User: A lysine sits on a loop near a patch of aromatic residues in my target, a cold-shock domain (CSD) protein.

Target: MNGTITTWFKDKGFGFIKDENGDNRYFHVIKVANPELIKKDAAVTFEPTTNNKGLSAYAVKVIPESKYIYIAGERLKLTSIKSYLVYSEEVPADTRIDKENAVLSVGVLMSSIRPKSAAKPGEMRSLRKLAITTFQGTTLIFSEDEIDIEATVKLLK

Starting minibinder: SAKALMEILMTKMDMFMFNDDDMEKLEGIAEMMEQTMKELEEKLEEDEEEGEEDEEDLEEMQEALEAMKSWFENVKKAMKKMKEEAKKAANQ

Predicted structure:
Amino acid sequence: MNGTITTWFKDKGFGFIKDENGDNRYFHVIKVANPELIKKDAAVTFEPTTNNKGLSAYAVKVIPESKYIYIAGERLKLTSIKSYLVYSEEVPADTRIDKENAVLSVGVLMSSIRPKSAAKPGEMRSLRKLAITTFQGTTLIFSEDEIDIEATVKLLK
Amino acid sequence: SAKALMEILMTKMDMFMFNDDDMEKLEGIAEMMEQTMKELEEKLEEDEEEGEEDEEDLEEMQEALEAMKSWFENVKKAMKKMKEEAKKAANQ
Repeated sequence: MNGTITTWFKDKGFGFIKDENGDNRYFHVIKVANPELIKKDAAVTFEPTTNNKGLSAYAVKVIPESKYIYIAGERLKLTSIKSYLVYSEEVPADTRIDKENAVLSVGVLMSSIRPKSAAKPGEMRSLRKLAITTFQGTTLIFSEDEIDIEATVKLLK
Repeated sequence: SAKALMEILMTKMDMFMFNDDDMEKLEGIAEMMEQTMKELEEKLEEDEEEGEEDEEDLEEMQEALEAMKSWFENVKKAMKKMKEEAKKAANQ
């Protein structure tokens, strides 16, 4: 069953979990698998019990504050995000950088790429992008054609 | 003080939840908890009017008391069941 910690008396080692039905359940810290994560408003999973002392919970697991968002079909952990930046870039409407492998173009610094021939003007368009940098050092880049950048930024604030 | 009443209440809750042995004792502790919750509620109202406590601490104690009261309603239901089962066991 899922619930939320509403009350945590750290000095006494007990508190209350609000369950899916809105009922408050007693829990003791000894019944928590990861007690270092206990805090008010934390999401938990637990096994409900009803006994001669009312509603209680055991086998409590605190769900880390690792909220996930979905961006262009990828699931990204919010706590893994170091920074983000919204910027605009001019891109060829029909011209593409060498397509040897699409995977190799991700995260490459374009400033070091030399064109194959000088001054090939093509049709250009402005495209907004969202760059997300993780603490692992990964940078994910999404264009406004792929995602709703404004909605995604609201989730990141 | 409201802090002293909260400590007493938390101690009574610990005694209640830890003690499995005696239904009459559990019922007595539950009655003391209920009275302490009423006293704490009255004291919190007084302290709010006088402004003697930190407003954040006062709000936190009020929220905790409401959670305890909500939980306690289910304790009263369980105590009724426990008394009925104890009467059955005593008749055997």

Expert: That is target Lys53, and the patch comprises target Phe9, Phe14, Phe16 and Tyr26. The binder has its own Phe16, and every replacement is in the binder. All structures and effects here are model predictions, untested by experiment. Each round is compared with the parent, the best design so far.

User: Phe18 grazes target Lys53, and Ala67 rests on target Phe16. Briefly: Phe18Val + Ala67Pro and binding?

Expert: No notable predicted effect, so the parent stays. Val18 remains peripheral, while Pro67 also reaches target Asn24, perhaps offsetting proline's usual cost in a helix.

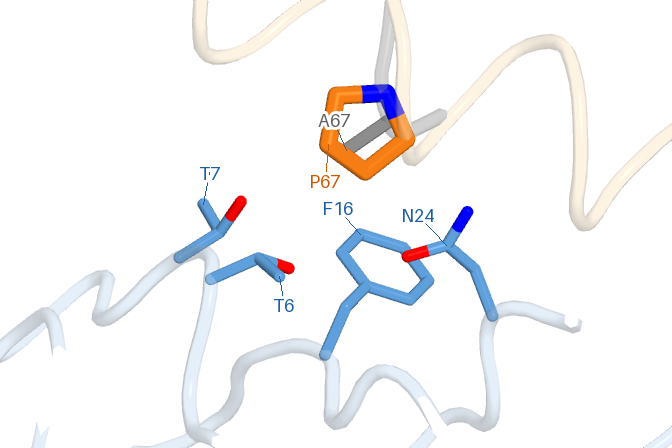
Ala67Pro near target Phe16 and Asn24, with the old side chain gray, the new one orange and target residues blue. The close-ups each come from a single predicted structure, whose polar contacts are dashed; only those that persist from model to model count as bonds in the text.

User: Leu26 lies against target Lys53, and Val75 skims target Lys53 and Gly54. Tell me whether Leu26Glu + Val75Tyr binds better or worse.

Expert: Neither; predicted binding is about equal. Glu26 forms a salt bridge with that lysine and Tyr75 fits closer, but binder Met17 loses its hydrogen bond and Ala78 its contact. The changes may cancel, and the parent stays.

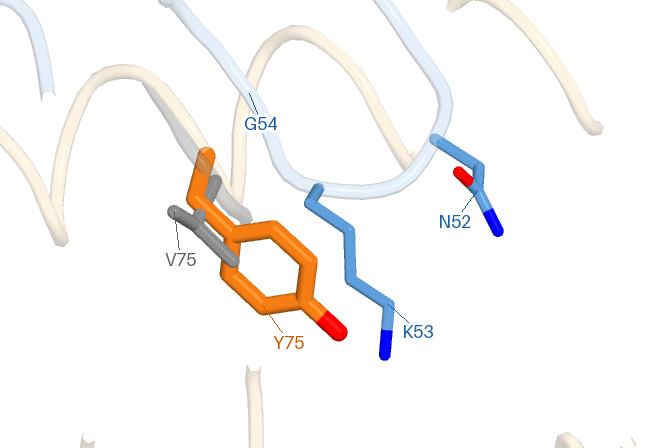
Val75Tyr beside target Asn52, Lys53 and Gly54.

User: Met10 touches target Phe9, Lys12 and Phe14, binder Phe16 hydrogen-bonds to target Lys53, and Asn74 meets target Leu55. What does Met10Gln + Phe16Tyr + Asn74Gly do?

Expert: It greatly weakens predicted binding and is dropped. No reliable complex emerges to explain why, though glycine may loosen the third helix.

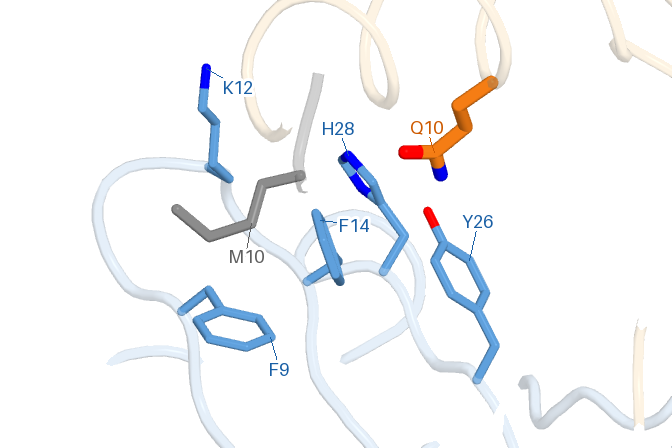
Met10Gln overlaid on the parent's pose, near target Phe9, Lys12 and Phe14.

User: Glu63 pairs with target Lys40, and Met79 brushes target Asn52. Briefly: Glu63Lys + Met79Thr?

Expert: Essentially no effect on modelled binding; the parent stays. Thr79 remains marginal and Lys63 faces a like charge, suggesting that this salt bridge contributes little.

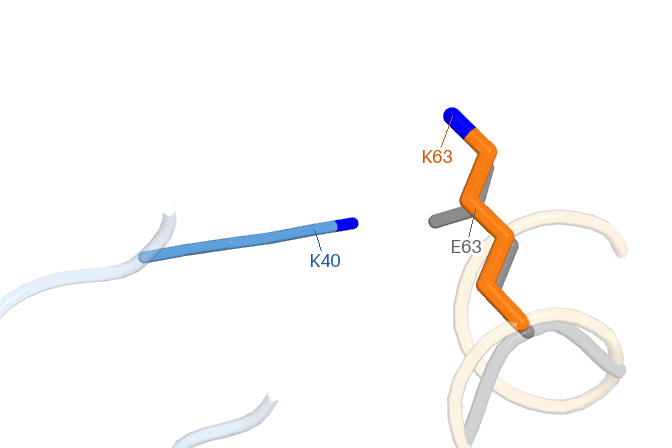
Glu63Lys beside target Lys40.

User: Trp71 spans target Phe16, Asn24, Arg25 and Tyr26 and hydrogen-bonds to target Leu55's backbone. With binder Phe16 and Asn74 placed as before, is Phe16Asp + Trp71Val + Asn74Tyr better or worse?

Expert: Far worse in the prediction, with no dependable pose, so it is discarded. Valine can supply neither tryptophan's broad ring nor its side-chain hydrogen bond, although any of the replacements could contribute.

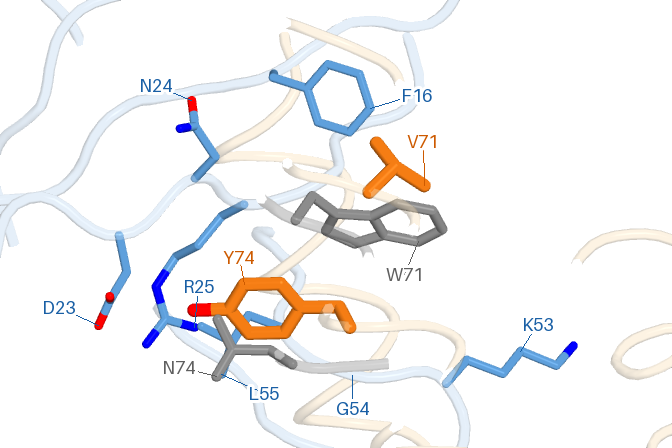
Trp71Val + Asn74Tyr overlaid on the parent's pose, near target Phe16, Asn24 and Leu55.

User: Met10 sits on the aromatic patch, Thr11 hardly reaches target Lys12, and Met82 contacts target Asn52. What does Met10Gln + Thr11Asp + Met82Arg do?

Expert: It strengthens predicted binding and becomes the parent. Gln10 and Arg82 keep the old contacts, while Asp11 gains a salt bridge to target Lys12. That charge pairing is a plausible cause, though it is not isolated.

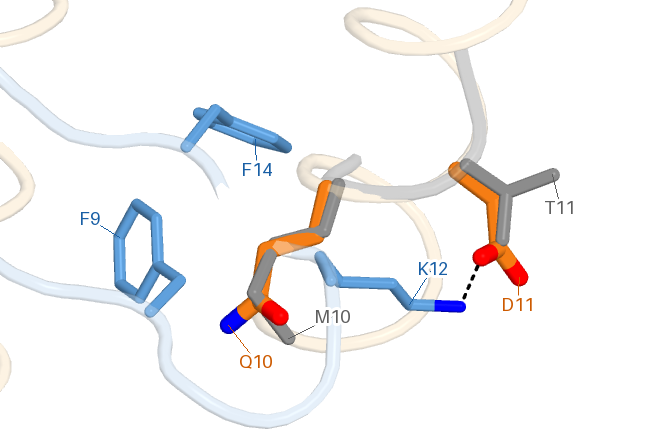
Met10Gln + Thr11Asp beside target Phe9, Lys12 and Phe14.

User: Met13 covers target Phe14, Phe16 and Tyr26, binder Phe16 meets target Lys53, and Ala67 meets target Phe16. Briefly: Met13Trp + Phe16Tyr + Ala67Met?

Expert: It severely impairs computed binding and is dropped. The pose is uncertain, but larger side chains may crowd the patch.

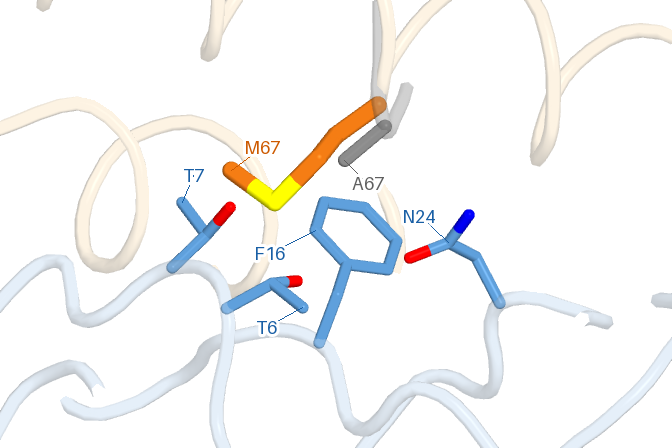
Ala67Met overlaid on the parent's pose, near target Phe16 and Asn24.

User: Phe18 now contacts target His28, Glu60 grazes target Lys40, and Ala78 touches target Asn52. Is Phe18Glu + Glu60Asp + Ala78Lys better or worse?

Expert: Neither, by prediction, so the parent stays. Asp60 pairs with target Lys40, Lys78 shifts to target Thr50, and Glu18 leaves the histidine, possibly an even trade.

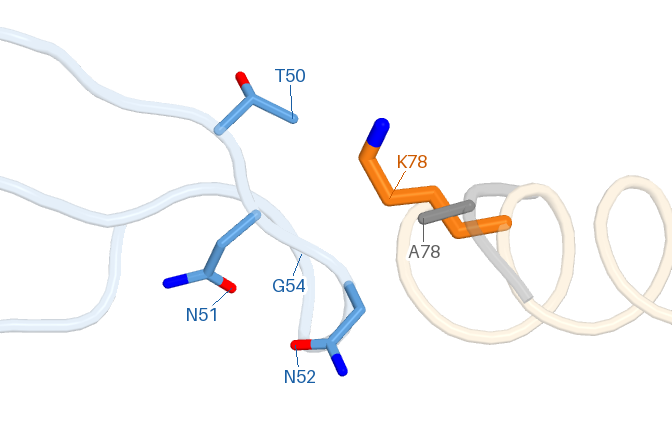
Ala78Lys beside target Thr50 and Asn52.

User: Met17 bridges target Tyr26 and Lys53, while Ala67 and Trp71 share target Phe16. What does Met17Leu + Ala67Ser + Trp71Ile do?

Expert: It sharply weakens expected binding and is set aside. No trustworthy pose remains; isoleucine probably covers the aromatic surface less well than a flat ring.

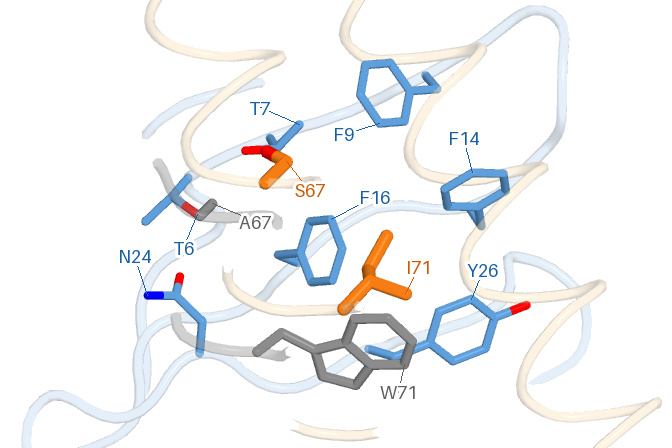
Trp71Ile + Ala67Ser overlaid on the parent's pose, near target Phe16, Asn24 and Tyr26.

User: Met17 and Trp71 have those same contacts, and Arg82 touches target Asn52. Briefly: Met17Tyr + Trp71Ile + Arg82Asn?

Expert: It greatly impairs predicted binding, so the parent stays. The complex is again unresolved. An added ring at binder position 17 apparently cannot make up for the tryptophan in this combination.

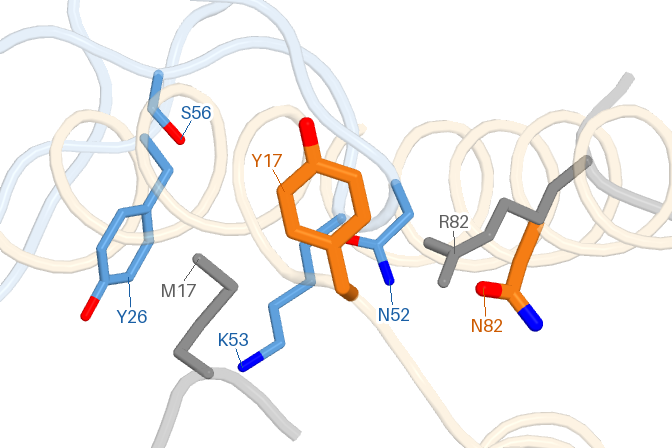
Met17Tyr + Arg82Asn overlaid on the parent's pose, near target Tyr26, Asn52 and Lys53.

User: Gln10 contacts target Phe9, Lys12 and Phe14, Ser70 hydrogen-bonds to target Asn24, and Met79 skims target Asn52. Is Gln10Glu + Ser70Asn + Met79Leu better or worse?

Expert: Neither; modelled binding is about equal, and nothing is kept. Glu10 and Leu79 sit much like their predecessors. Asn70 adds a hydrogen bond to target Asn24's backbone without evident benefit.

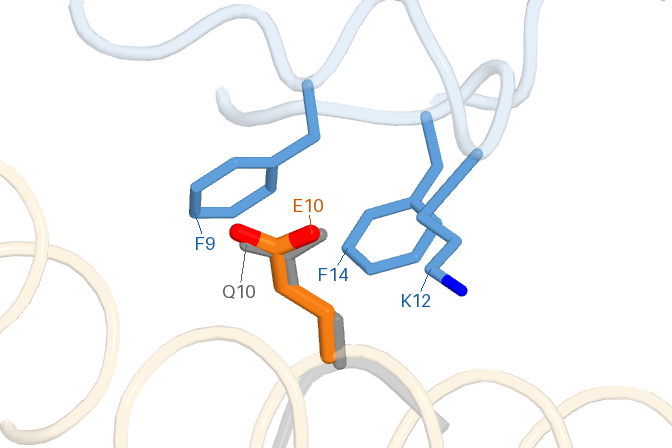
Gln10Glu beside target Phe9, Lys12 and Phe14.

User: Glu63, Ser70 and Ala78 meet target Lys40, Asn24 and Asn52, respectively. What does Glu63Asp + Ser70Asn + Ala78Ile do?

Expert: It strengthens computed binding and becomes the parent. Asp63 keeps the salt bridge, Asn70 adds its backbone bond, and Ile78 spreads across target Thr50, Asn52 and Gly54. Binder Arg82 also gains a hydrogen bond to target Asn52. Since Asn70 appeared in a neutral round, isoleucine filling space against the loop is a reasonable but unproven explanation.

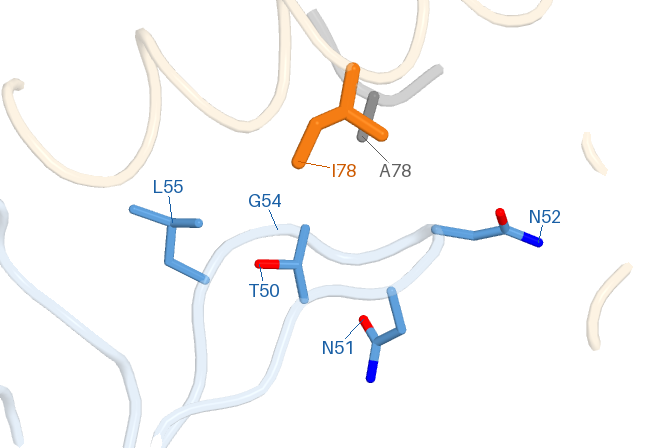
Ala78Ile beside target Thr50, Asn52 and Gly54.

User: Met13 still covers the patch, and binder Phe16 flanks target Lys53. Briefly: Met13Glu + Phe16Asn?

Expert: It heavily impairs predicted binding and is dropped. There is no reliable pose, but burying a charge against aromatic rings and removing the ring beside the lysine could both be costly.

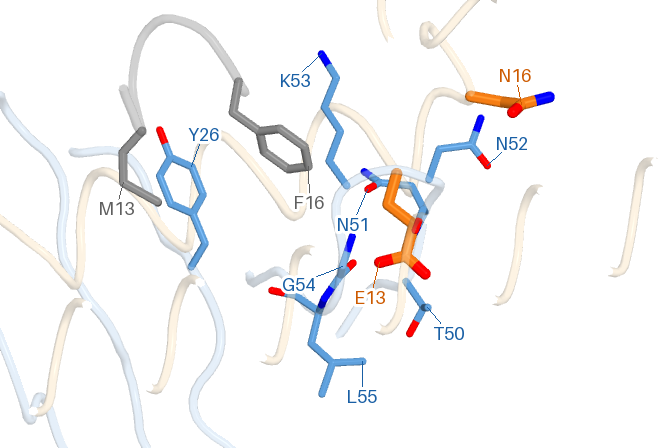
Met13Glu + Phe16Asn overlaid on the parent's pose, near target Tyr26 and Lys53.

User: Met13 has those same neighbours, and Asn19 makes a backbone hydrogen bond with target Lys53. Is Met13Val + Asn19Ala better or worse?

Expert: Better, by prediction, and it becomes the parent. Val13 retains target Phe14 and Tyr26, Ala19 keeps the backbone bond, and binder Asp21 hydrogen-bonds to target Asn52 in place of Arg82. Both Val13 and Ala67 are out of contact with target Phe16. A compact hydrophobic residue may let the binder settle differently, but the contacts do not clearly explain the gain.

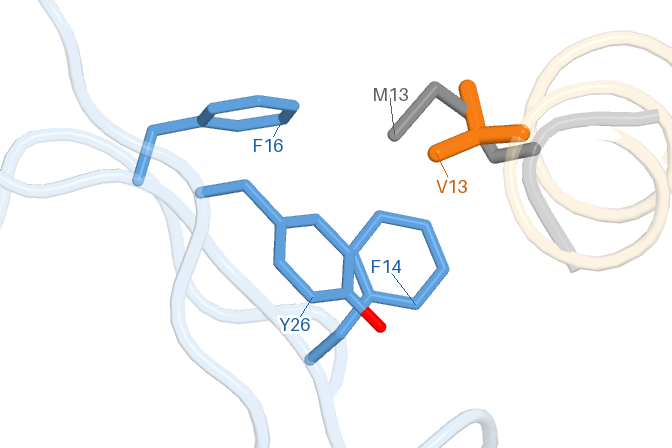
Met13Val beside target Phe14, Phe16 and Tyr26.

User: Binder Phe16 leans on target Lys53, while Glu45 and Phe72 make no lasting target contact. What does Phe16Tyr + Glu45Asn + Phe72Leu do?

Expert: It greatly weakens modelled binding and is discarded. Tyr16 keeps the lysine contact and even hydrogen-bonds to target Asn52's backbone, while the others stay off the interface. Contacts do not explain this; the binder's own packing may suffer.

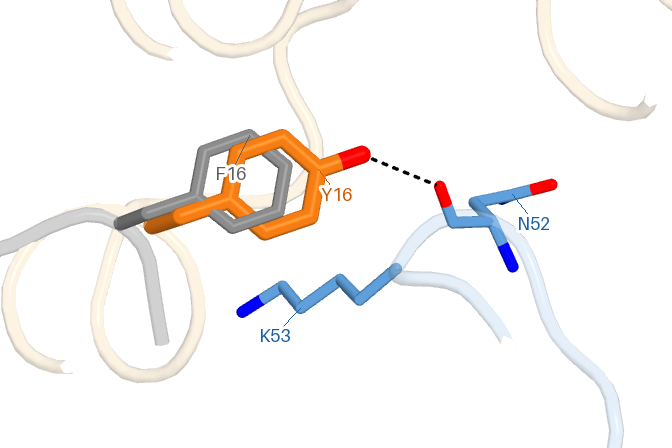
Phe16Tyr beside target Asn52 and Lys53.

User: Binder Phe16 meets target Lys53, Asp21 bonds to target Asn52, and Glu60 brushes target Lys40. Briefly: Phe16Leu + Asp21Glu + Glu60Asp?

Expert: It severely impairs expected binding, leaving no credible pose, and the parent stays. Asp60 was tolerated earlier, so the lost ring or the longer side chain at position 21 seems more likely responsible.

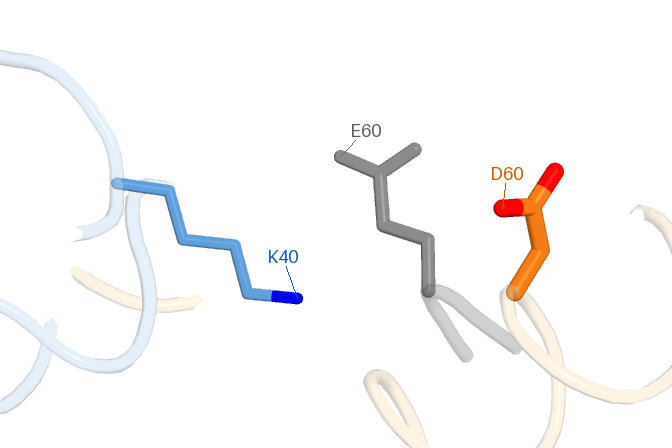
Glu60Asp overlaid on the parent's pose, near target Lys40.

User: Gln10 lies on the patch, Leu26 touches target Lys53, and Asp63 pairs with target Lys40. Is Gln10Asn + Leu26Lys + Asp63Asn better or worse?

Expert: Worse in the prediction, so it is dropped. Asn10 keeps its contacts, Asn63 loses the salt bridge, and Lys26 only grazes target Asn52 and Lys53. Since charge reversal at position 63 was tolerated, lost packing and repulsion between the lysines may matter more.

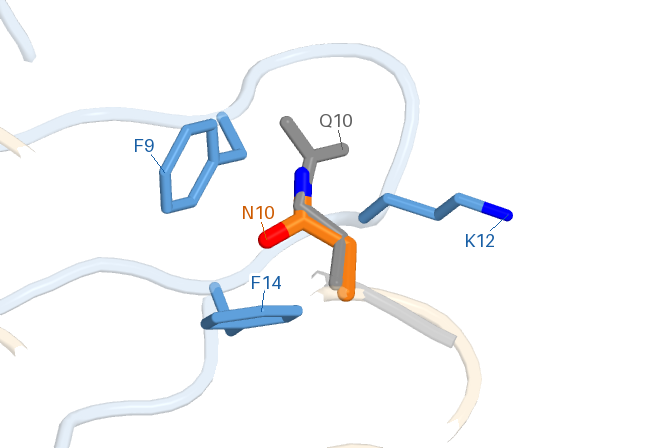
Gln10Asn beside target Phe9, Lys12 and Phe14.

User: Which design comes out best overall?

Expert: The one carrying Met10Gln + Thr11Asp + Met13Val + Asn19Ala + Glu63Asp + Ser70Asn + Ala78Ile + Met82Arg, predicted to bind far better than the start.

Its sequence: SAKALMEILQDKVDMFMFADDDMEKLEGIAEMMEQTMKELEEKLEEDEEEGEEDEEDLEEMQDALEAMKNWFENVKKIMKKRKEEAKKAANQ

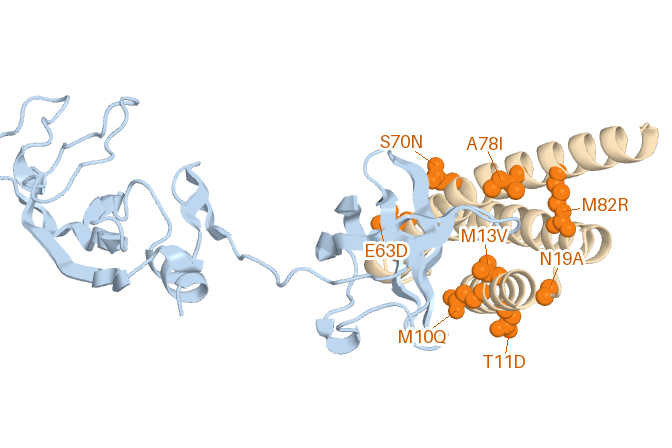
The final complex, with the target pale blue, the binder pale orange and side chains that differ from the start as orange spheres.

User: What does this target want from a binder?

Expert: The predictions favor covering its aromatic patch with a broad ring at binder position 71, a compact hydrophobic residue at 13, and methionines at 17 and 68. Around target Lys53, they favor nonpolar contact from binder Phe16, Met17 and Leu26, plus backbone hydrogen bonds. The improved designs also place Ile78 against that loop, Asp11 opposite target Lys12, and Asn70 at target Asn24, though each arrived with other replacements.

They argue against replacing binder Phe16 or Trp71: every round that did so fared far worse, always with other changes present. Charge or great bulk at position 13 and a positive charge at 26 also look risky. Extra salt bridges and hydrogen bonds often bring no predicted gain, so preserving the packing on the aromatic patch and around target Lys53 comes first.